The target is a tRNA-uridine aminocarboxypropyltransferase from Pseudomonadota.

Target sequence: MHTFQNRRNSAAPGRRPTCARCLRPQSHCLCARIPSLDSRTRILVLQHPDESRHALNTARLAVLGLRNASLHVGTRHDPALWRVDGYQARLLFPGPDAAVLQATPADATPTLLVVPDGTWRQARQLLAGNPELAALPRVTVPSDAVSRYRVRHVALPQALATIEAVAAALAALEAPRAFDALLAPFEALVAGQIEAMGQARYERHHVRREGSRMARDGEGG

Starting minibinder sequence: EKFTVKDSLNGFLITITVDTSGGSSVMVSRLDDKPGEEKEVELEDLDPITKKFVKKLKKFLKNNKFKSFEDFMDRYEDFREDFRKSLQ

The predicted pose of the binder on its target:
Amino acid sequence: MHTFQNRRNSAAPGRRPTCARCLRPQSHCLCARIPSLDSRTRILVLQHPDESRHALNTARLAVLGLRNASLHVGTRHDPALWRVDGYQARLLFPGPDAAVLQATPADATPTLLVVPDGTWRQARQLLAGNPELAALPRVTVPSDAVSRYRVRHVALPQALATIEAVAAALAALEAPRAFDALLAPFEALVAGQIEAMGQARYERHHVRREGSRMARDGEGG
Amino acid sequence: EKFTVKDSLNGFLITITVDTSGGSSVMVSRLDDKPGEEKEVELEDLDPITKKFVKKLKKFLKNNKFKSFEDFMDRYEDFREDFRKSLQ
Repeated sequence: MHTFQNRRNSAAPGRRPTCARCLRPQSHCLCARIPSLDSRTRILVLQHPDESRHALNTARLAVLGLRNASLHVGTRHDPALWRVDGYQARLLFPGPDAAVLQATPADATPTLLVVPDGTWRQARQLLAGNPELAALPRVTVPSDAVSRYRVRHVALPQALATIEAVAAALAALEAPRAFDALLAPFEALVAGQIEAMGQARYERHHVRREGSRMARDGEGG
Repeated sequence: EKFTVKDSLNGFLITITVDTSGGSSVMVSRLDDKPGEEKEVELEDLDPITKKFVKKLKKFLKNNKFKSFEDFMDRYEDFREDFRKSLQ
């Protein structure tokens, strides 16, 4: 269904070498920042193929930082990915029918949280191509979790990055546990981008360019 | 159909209430207010970028009718992209 390959780095002259794990340039490798966190909750990221090409693709960083998570790239998926014995599947997707995430009692069946990764339109395409996915109960992140887990100090309106949404969702589901450590590689990524933009340019704009990402905290009523 | 969409900008929570058969509205509060204890922030108290966004958002809501949550979100995505471009 999906494949991560670095053949272009090896075969194409003039391309910077990339880390095979985090897929960042070797000079800006984030692997030392990536934690190894356990969770009762399972995270299943379903990434739109167009999203895998973005430089700020945080879904991979999120999954690498979690022991109970996987990433799958594609537009069609086998329902067996989320129909796992011992879990209750939920879809992280906004809308009027989406329930705000609450802590899972210790004696309740743990959640398998399906996280679409892509723009709003890409996430809708994913649901249209996967009726069993679209039928899952929908959930959103509480607004106070958004406040706590938003890393980007943004001057532009935008949804949470996938890694921010995953951290906020885990914190909500597994309260009182905190998942701030998951964000360490993303904090480093953001800091590196500010440096690459240059100080004068950054000061004039106080903004960052970001494509839309599938919400997470866009909580419909 | 009536629904609420929440967004954030510069530490503010932007709550959009959309009524597909009537008028829509915007409330701005601080992102770190506790749920259920949100206090509305006046336009004069917003930073210039957020103030500009909220003003444009109010025009966007006034000038458009939305058929559904999905219709709103499609067009809201375009609105946000256009706003970002206008700052460059």

Every structure and every verdict on binding here comes from a computed prediction, not a measurement.

## Candidate 1: F69V

The binder's Phe69, in helix 2, rests against the target's Pro94, Gly95, Pro96 and Trp120. What does F69V do to binding?

It greatly impairs predicted binding, and the starting sequence remains the working design. No reliable bound arrangement emerges. Valine is probably too short to span the target's loop and tryptophan as the aromatic ring does.

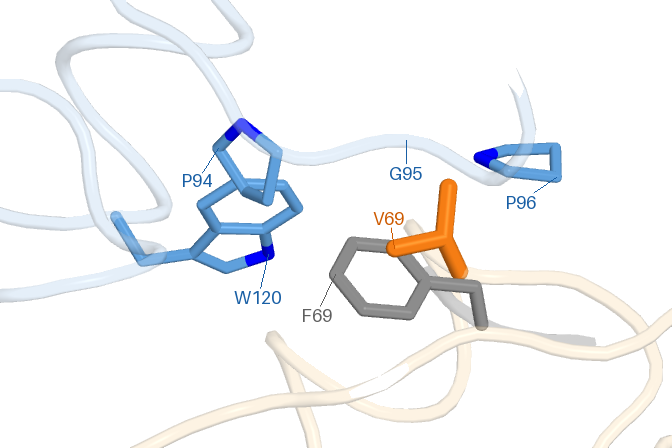
F69V, with the old side chain gray, the new one orange, and target Pro94, Gly95, Pro96 and Trp120 blue. Each close-up shows one of several predicted models, with close polar atoms joined by dashes; a bond that most other predictions lack is treated as absent in the text.

## Candidate 2: L9R and E77R

Binder Leu9, in strand 1, contacts target Ala155, Leu156 and Pro157, while Glu77, in helix 2, meets target Ser212. True or false: L9R with E77R makes a weaker binder?

True, it is predicted to be far weaker, and both swaps are dropped. The binder cannot be placed with confidence. Added positive charge may suit this arginine-rich surface poorly, though either swap could be responsible.

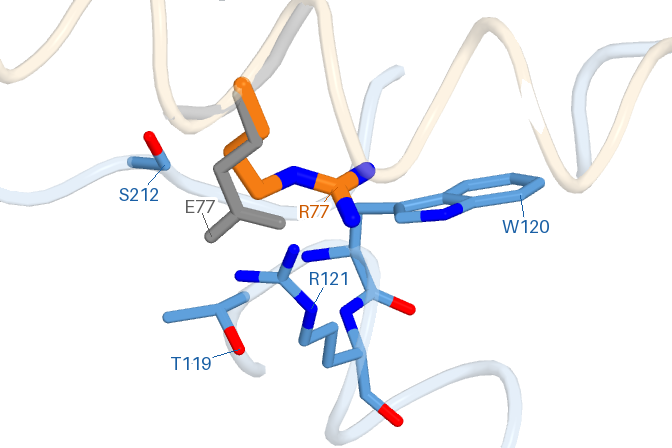
E77R laid onto the earlier design's pose, near target Thr119, Trp120, Arg121 and Ser212.

## Candidate 3: R80Q

Arg80, in the binder's helix 2, lies against target Pro157. Does R80Q help, hurt, or make no difference?

It helps predicted binding and joins the working design. Gln80 only grazes target Pro157 and Gln158, but the binder shifts: its Asp7 and Glu77 gain hydrogen bonds to the backbones of target Gln158 and Arg121, respectively, and its Leu31 reaches target Arg150. Some packing on target Ala155 and Leu156 is lost. The smaller, neutral side chain may let the binder settle more favorably.

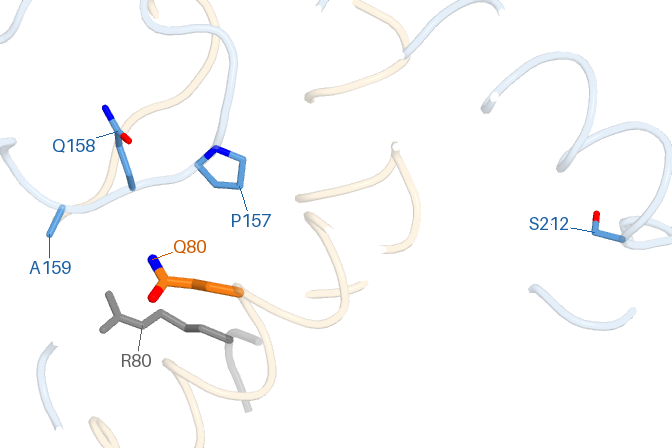
R80Q beside target Pro157, Gln158, Ala159 and Ser212.

## Candidate 4: L31Y and D74E

Binder loop residue Leu31 touches target Arg150. In helix 2, Asp74 hydrogen-bonds to target Trp120 and Arg121 and forms salt bridges with Arg121 and Arg124. How do L31Y and D74E affect binding?

They sharply impair modelled binding and are discarded. The binder moves, and Tyr31 adds contacts with target His153 and the Val151 backbone. Glu74 keeps the salt bridges but loses the hydrogen bond to Trp120. That loss or tyrosine's bulk could be the cost.

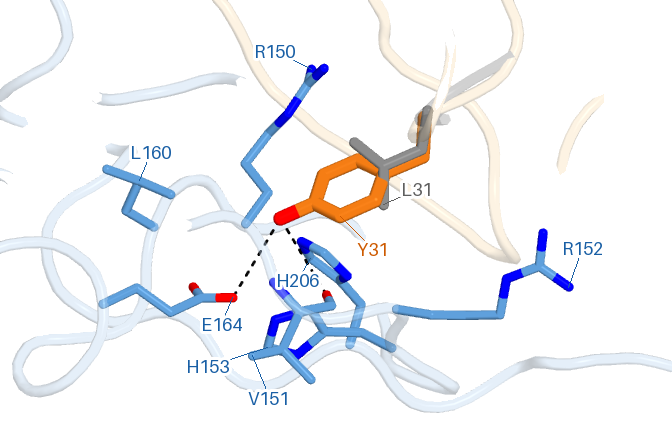
L31Y near target Arg150, Val151, Arg152 and His153, with the old binder laid onto the new pose.

## Candidate 5: N10D and K55E

The binder's Asn10, in a loop, shares a backbone hydrogen bond with target Val154. Lys55, in helix 1, has no steady target contact. True or false: N10D with K55E weakens binding?

False; predicted binding barely shifts, and neither swap is kept. Asp10 trades the backbone bond for a salt bridge to target Arg204, perhaps an even exchange. Glu55 also finds no lasting partner.

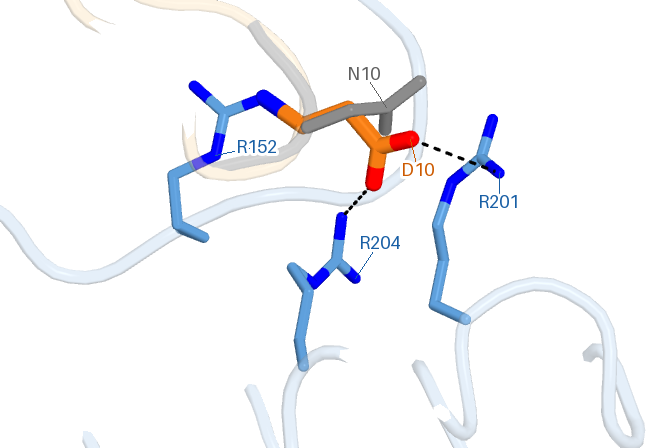
N10D near target Arg152, Arg201 and Arg204, with the old binder laid onto the new pose.

## Candidate 6: K6L and R30N

Binder Lys6, in strand 1, brushes target Ser143, while Arg30, in strand 3, makes no consistent target contact. Are K6L and R30N helpful, harmful, or neutral?

Helpful, by prediction, and both enter the working design. The pose adjusts and Leu6 packs against target Ser143 and Val146, while Asn30 remains unengaged. Leucine plausibly suits the nonpolar valine better than lysine does, but the gain belongs to the pair.

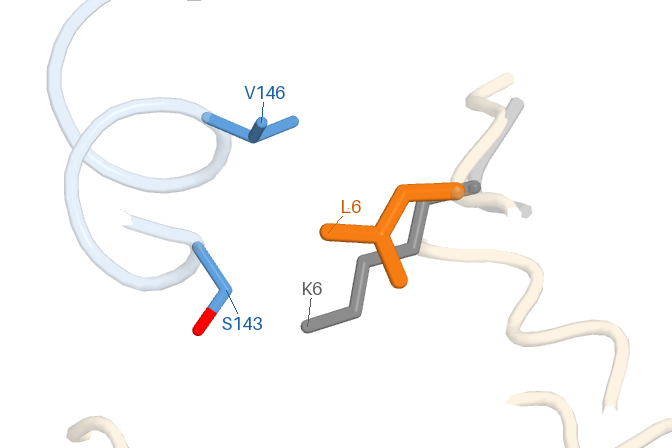
K6L beside target Ser143 and Val146.

## Candidate 7: D7V and D74W

Binder Asp7, in strand 1, touches target Pro157 and Gln158 and hydrogen-bonds to the latter's backbone. Binder Asp74 has polar links to target Trp120, Arg121 and Arg124. What do D7V and D74W do to binding?

They severely impair predicted binding, so the working design stands. In a shifted pose, Val7 still touches Pro157 and Gln158, and Trp74 lies against Trp120 and Arg121, but both aspartates' polar bonds are gone. Nonpolar packing seems a poor substitute at one or both sites.

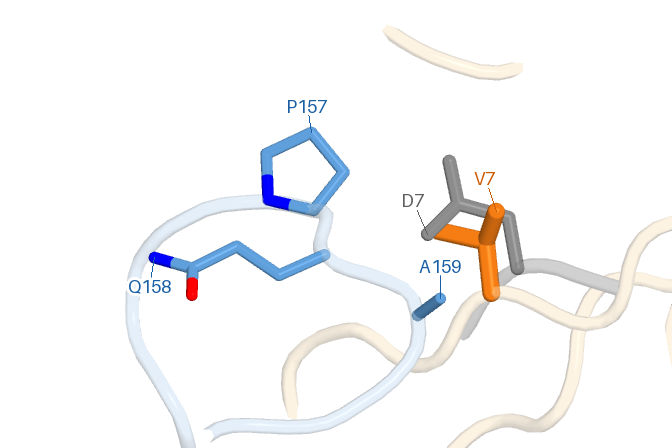
D7V beside target Pro157, Gln158 and Ala159.

## Candidate 8: L13A

Leu13, in the binder's strand 2, only just reaches target Val146. True or false: L13A makes a weaker binder?

True, it is expected to be weaker, and leucine stays. Ala13 has no steady target contact, the binder shifts, and its Leu6 loses hold of Val146 too. Leu13 may support a small hydrophobic cluster despite its light direct contact.

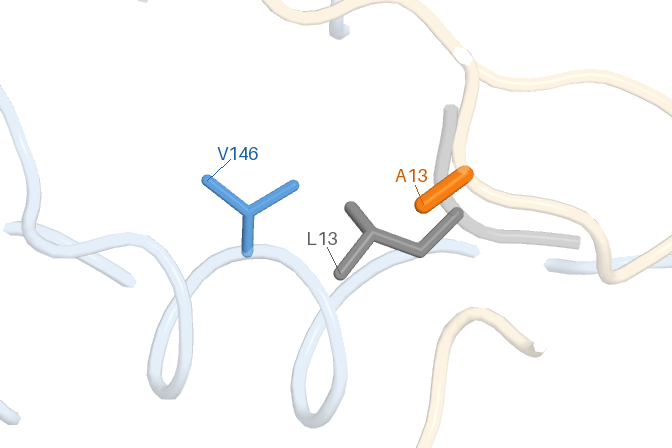
L13A beside target Val146.

## Candidate 9: S8Y and D74I

Binder Ser8, in strand 1, hydrogen-bonds to target Arg150, while binder Asp74 engages target Trp120, Arg121 and Arg124. Do S8Y and D74I help, hurt, or change nothing?

They hurt predicted binding badly and are dropped. No dependable complex emerges, so new contacts cannot be read. Tyrosine may crowd the serine's site, and isoleucine cannot form a salt bridge, but their effects are not separated.

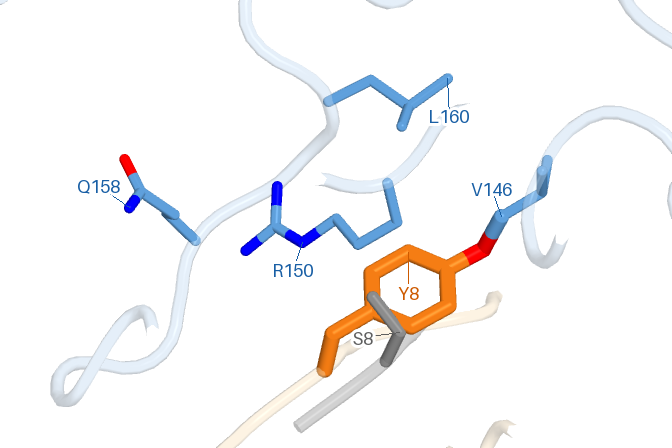
S8Y among target Val146, Arg150, Gln158 and Leu160.

## Candidate 10: L6K and D19N

Binder Leu6 sits against target Ser143 and Val146, while Asp19, in strand 2, has no stable target contact. How do L6K and D19N change binding?

They impair computed binding, and neither is retained. Lys6 hydrogen-bonds to Ser143 but gives up Val146, and Asn19 gains nothing. As the binder moves, its Asp7 leaves target Pro157 and its Glu77 loses a bond to the target's Arg121 backbone. This fits a preference for leucine at position 6 without isolating it.

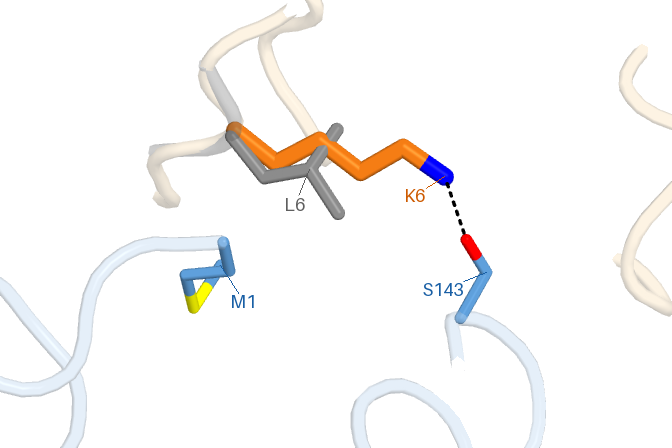
L6K near target Met1 and Ser143, with the old binder laid onto the new pose.

## Candidate 11: D78E

The binder's Asp78, in helix 2, forms a salt bridge with target Arg121. True or false: D78E weakens binding?

True, predicted binding weakens, so aspartate remains. The pose shifts and Glu78 makes only glancing contact with Arg121. Since the charge is unchanged, the extra length probably misplaces the carboxylate.

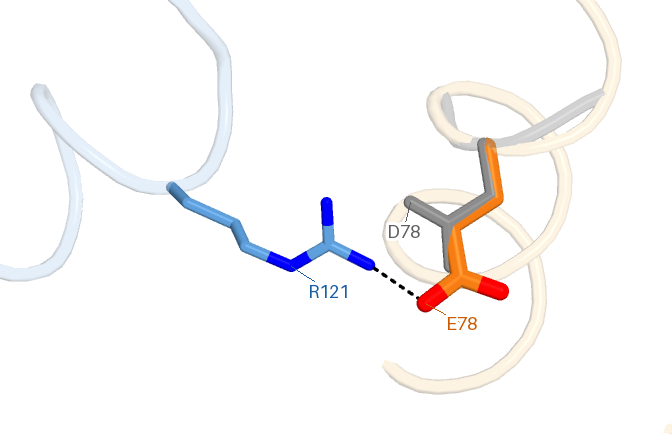
D78E near target Arg121, with the old binder laid onto the new pose.

## Candidate 12: L6F and D74P

Binder Leu6 contacts target Ser143 and Val146, and binder Asp74 bonds with target Trp120, Arg121 and Arg124. How do L6F and D74P rate: helpful, harmful, or neutral?

Harmful to modelled binding, and both are set aside. Phe6 keeps leucine's partners, but Pro74 merely rests on Trp120, and binder Glu77 loses its salt bridge to Arg121. New hydrogen bonds from strand 1 in the shifted pose apparently fail to compensate. Proline may also strain helix 2.

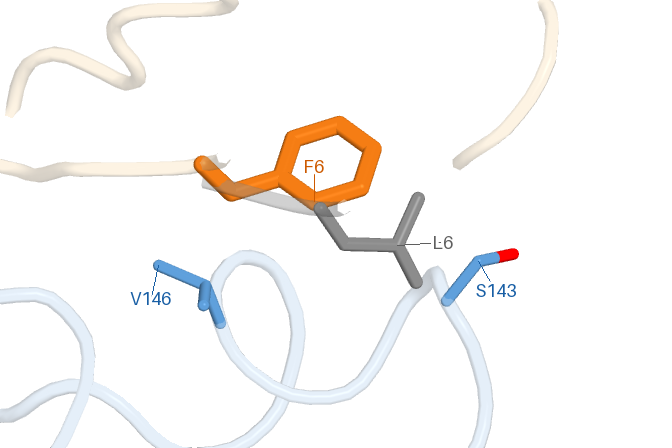
L6F beside target Ser143 and Val146.

## Candidate 13: N10M and E77V

Binder Asn10 pairs its backbone with that of target Val154. Binder Glu77 touches target Trp120, hydrogen-bonds to the Trp120 and Arg121 backbones, and forms a salt bridge with Arg121. What do N10M and E77V do to binding?

They impair predicted binding and are not kept. The binder shifts, and Met10 adds a backbone bond to target His153 and packing on Ala155. Val77 retains only packing on Trp120. Losing glutamate's polar links may outweigh the gains.

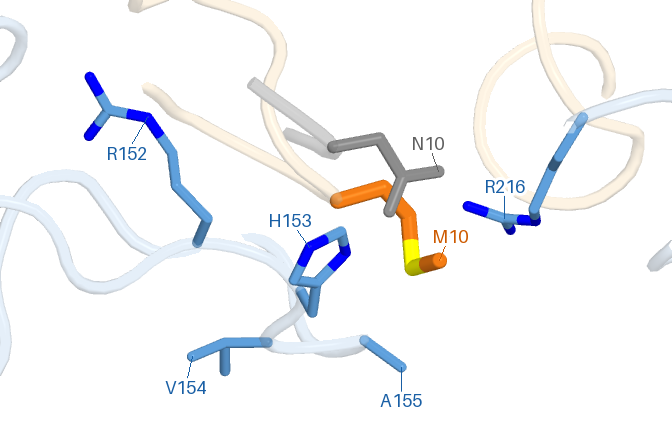
N10M among target Arg152, His153, Val154, Ala155 and Arg216.

## Candidate 14: D74P and R84H

Binder Asp74 holds target Trp120, Arg121 and Arg124. Farther along helix 2, Arg84 touches target Leu156 and hydrogen-bonds to the Pro157 backbone. True or false: D74P with R84H makes a weaker binder?

True, it is predicted to be much weaker, and the working design is unchanged. No trustworthy pose results. The pair may loosen helix 2 at separate attachment points, though no contacts are available to confirm this.

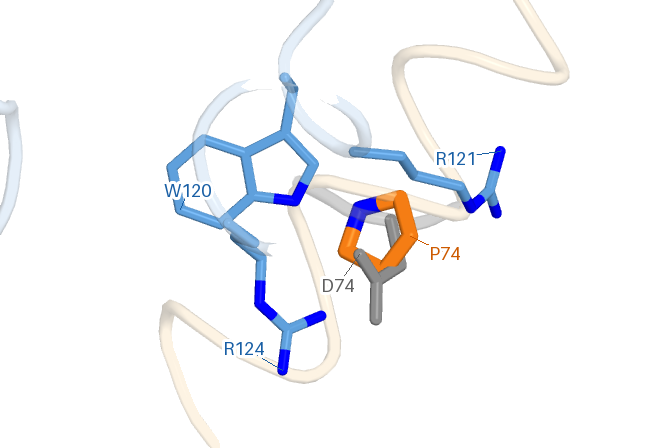
D74P laid onto the earlier design's pose, near target Trp120, Arg121 and Arg124.

## Candidate 15: L9A

Leu9, in the binder's strand 1, lies along target Ala155, Leu156 and Pro157. Does L9A help, hurt, or make no difference?

It helps predicted binding and is carried forward. Ala9 keeps Leu156 and Pro157 as the binder repositions. Binder Asp7 moves its hydrogen bond from the backbone of target Gln158 to that of Ala159, and binder Leu13 settles against target Val146. The binder's Asp7 and Phe83 lose their packing on Pro157. A smaller side chain may let the strand seat better along this target loop.

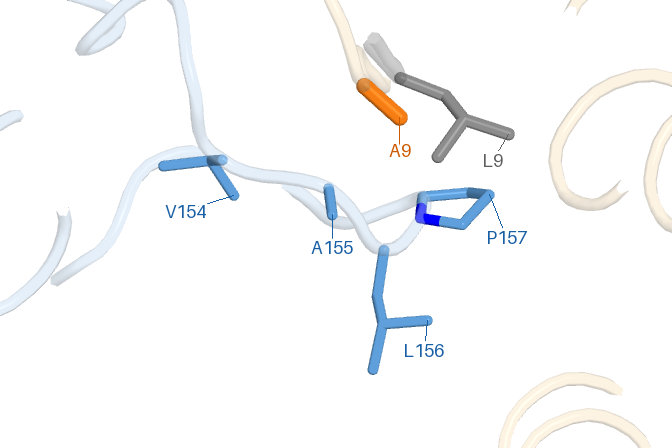
L9A beside target Val154, Ala155, Leu156 and Pro157.

## Candidate 16: A9L and F53L

Binder Ala9 touches target Leu156 and Pro157, and the binder's Phe53, in helix 1, also meets Pro157. What effect do A9L and F53L have on binding?

They impair computed binding and are dropped. Leu9 keeps alanine's partners, but Leu53 loses steady contact with Pro157. Binder Phe83 regains that proline, while Asn10 loses its backbone bond to target Val154 and Leu13 leaves target Val146. Undoing L9A probably contributes, and removing the aromatic ring may too.

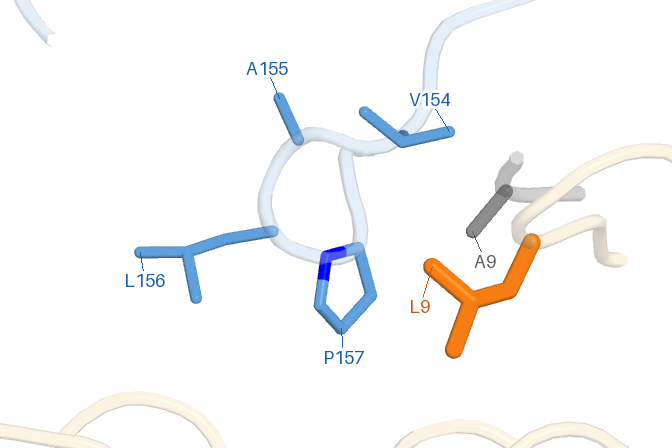
A9L beside target Val154, Ala155, Leu156 and Pro157.

## Candidate 17: F53M

The binder's Phe53 rests on target Pro157. True or false: F53M weakens binding?

True, binding is expected to weaken, and phenylalanine stays. Met53 still touches Pro157, and binder Arg84 gains packing on target Leu156, so the contacts do not explain the decline. A flat aromatic ring may simply fit proline better than a flexible chain does.

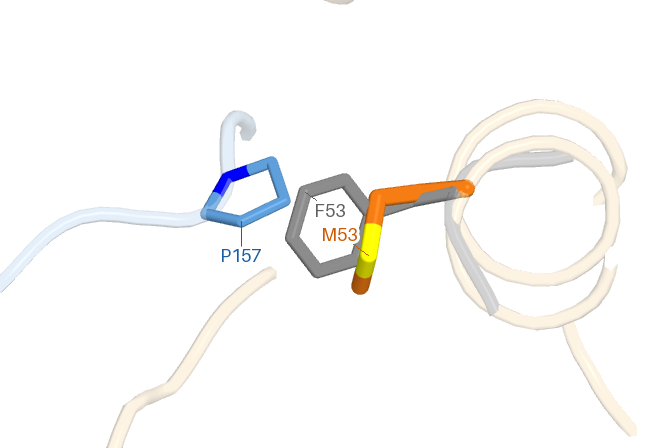
F53M near target Pro157, with the old binder laid onto the new pose.

## What this target wants

The best design carries K6L, L9A, R30N and R80Q. It is predicted to bind far better than the start, with a confidently modelled interface.

Final sequence: EKFTVLDSANGFLITITVDTSGGSSVMVSNLDDKPGEEKEVELEDLDPITKKFVKKLKKFLKNNKFKSFEDFMDRYEDFQEDFRKSLQ

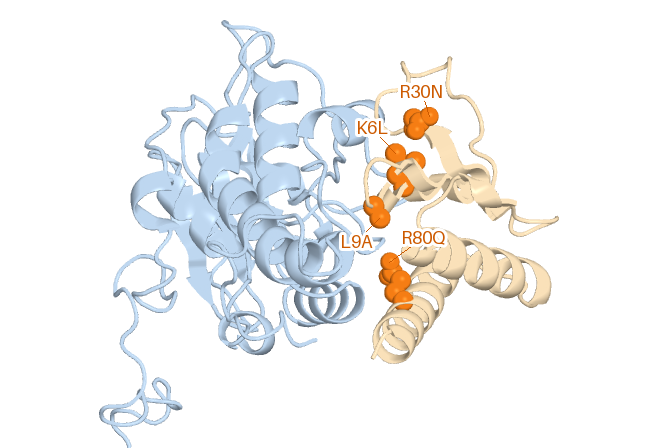
The whole final complex, with the target pale blue, the binder pale orange, and side chains that differ from the start as orange spheres.

On the binder's helix 2, the predictions favor a large aromatic Phe69 against target Pro94 to Pro96 and Trp120, and acidic Asp74, Glu77 and Asp78 facing the target's Trp120, Arg121 and Arg124 patch. Length matters as well as charge at position 78. Every candidate that replaces Asp74 or Glu77 fares worse, though always with a second swap. At position 80, neutral glutamine is preferred to arginine.

Along the target's Arg150 to Ala159 loop, the predictions favor a small binder Ala9 and an aromatic Phe53 against target Pro157. Paired swaps also suggest keeping the binder's hydrogen-bonding Asp7 and Ser8. Target Val146 appears to want nonpolar partners, namely binder Leu13 and probably Leu6.

The predictions argue against shrinking binder Phe69 or Leu13, lengthening Asp78, or removing the Phe53 ring. Less directly, they discourage arginine at positions 9 and 77, and proline or nonpolar residues in place of the acids at 74 and 77. Extra contacts alone are no assurance of better predicted binding.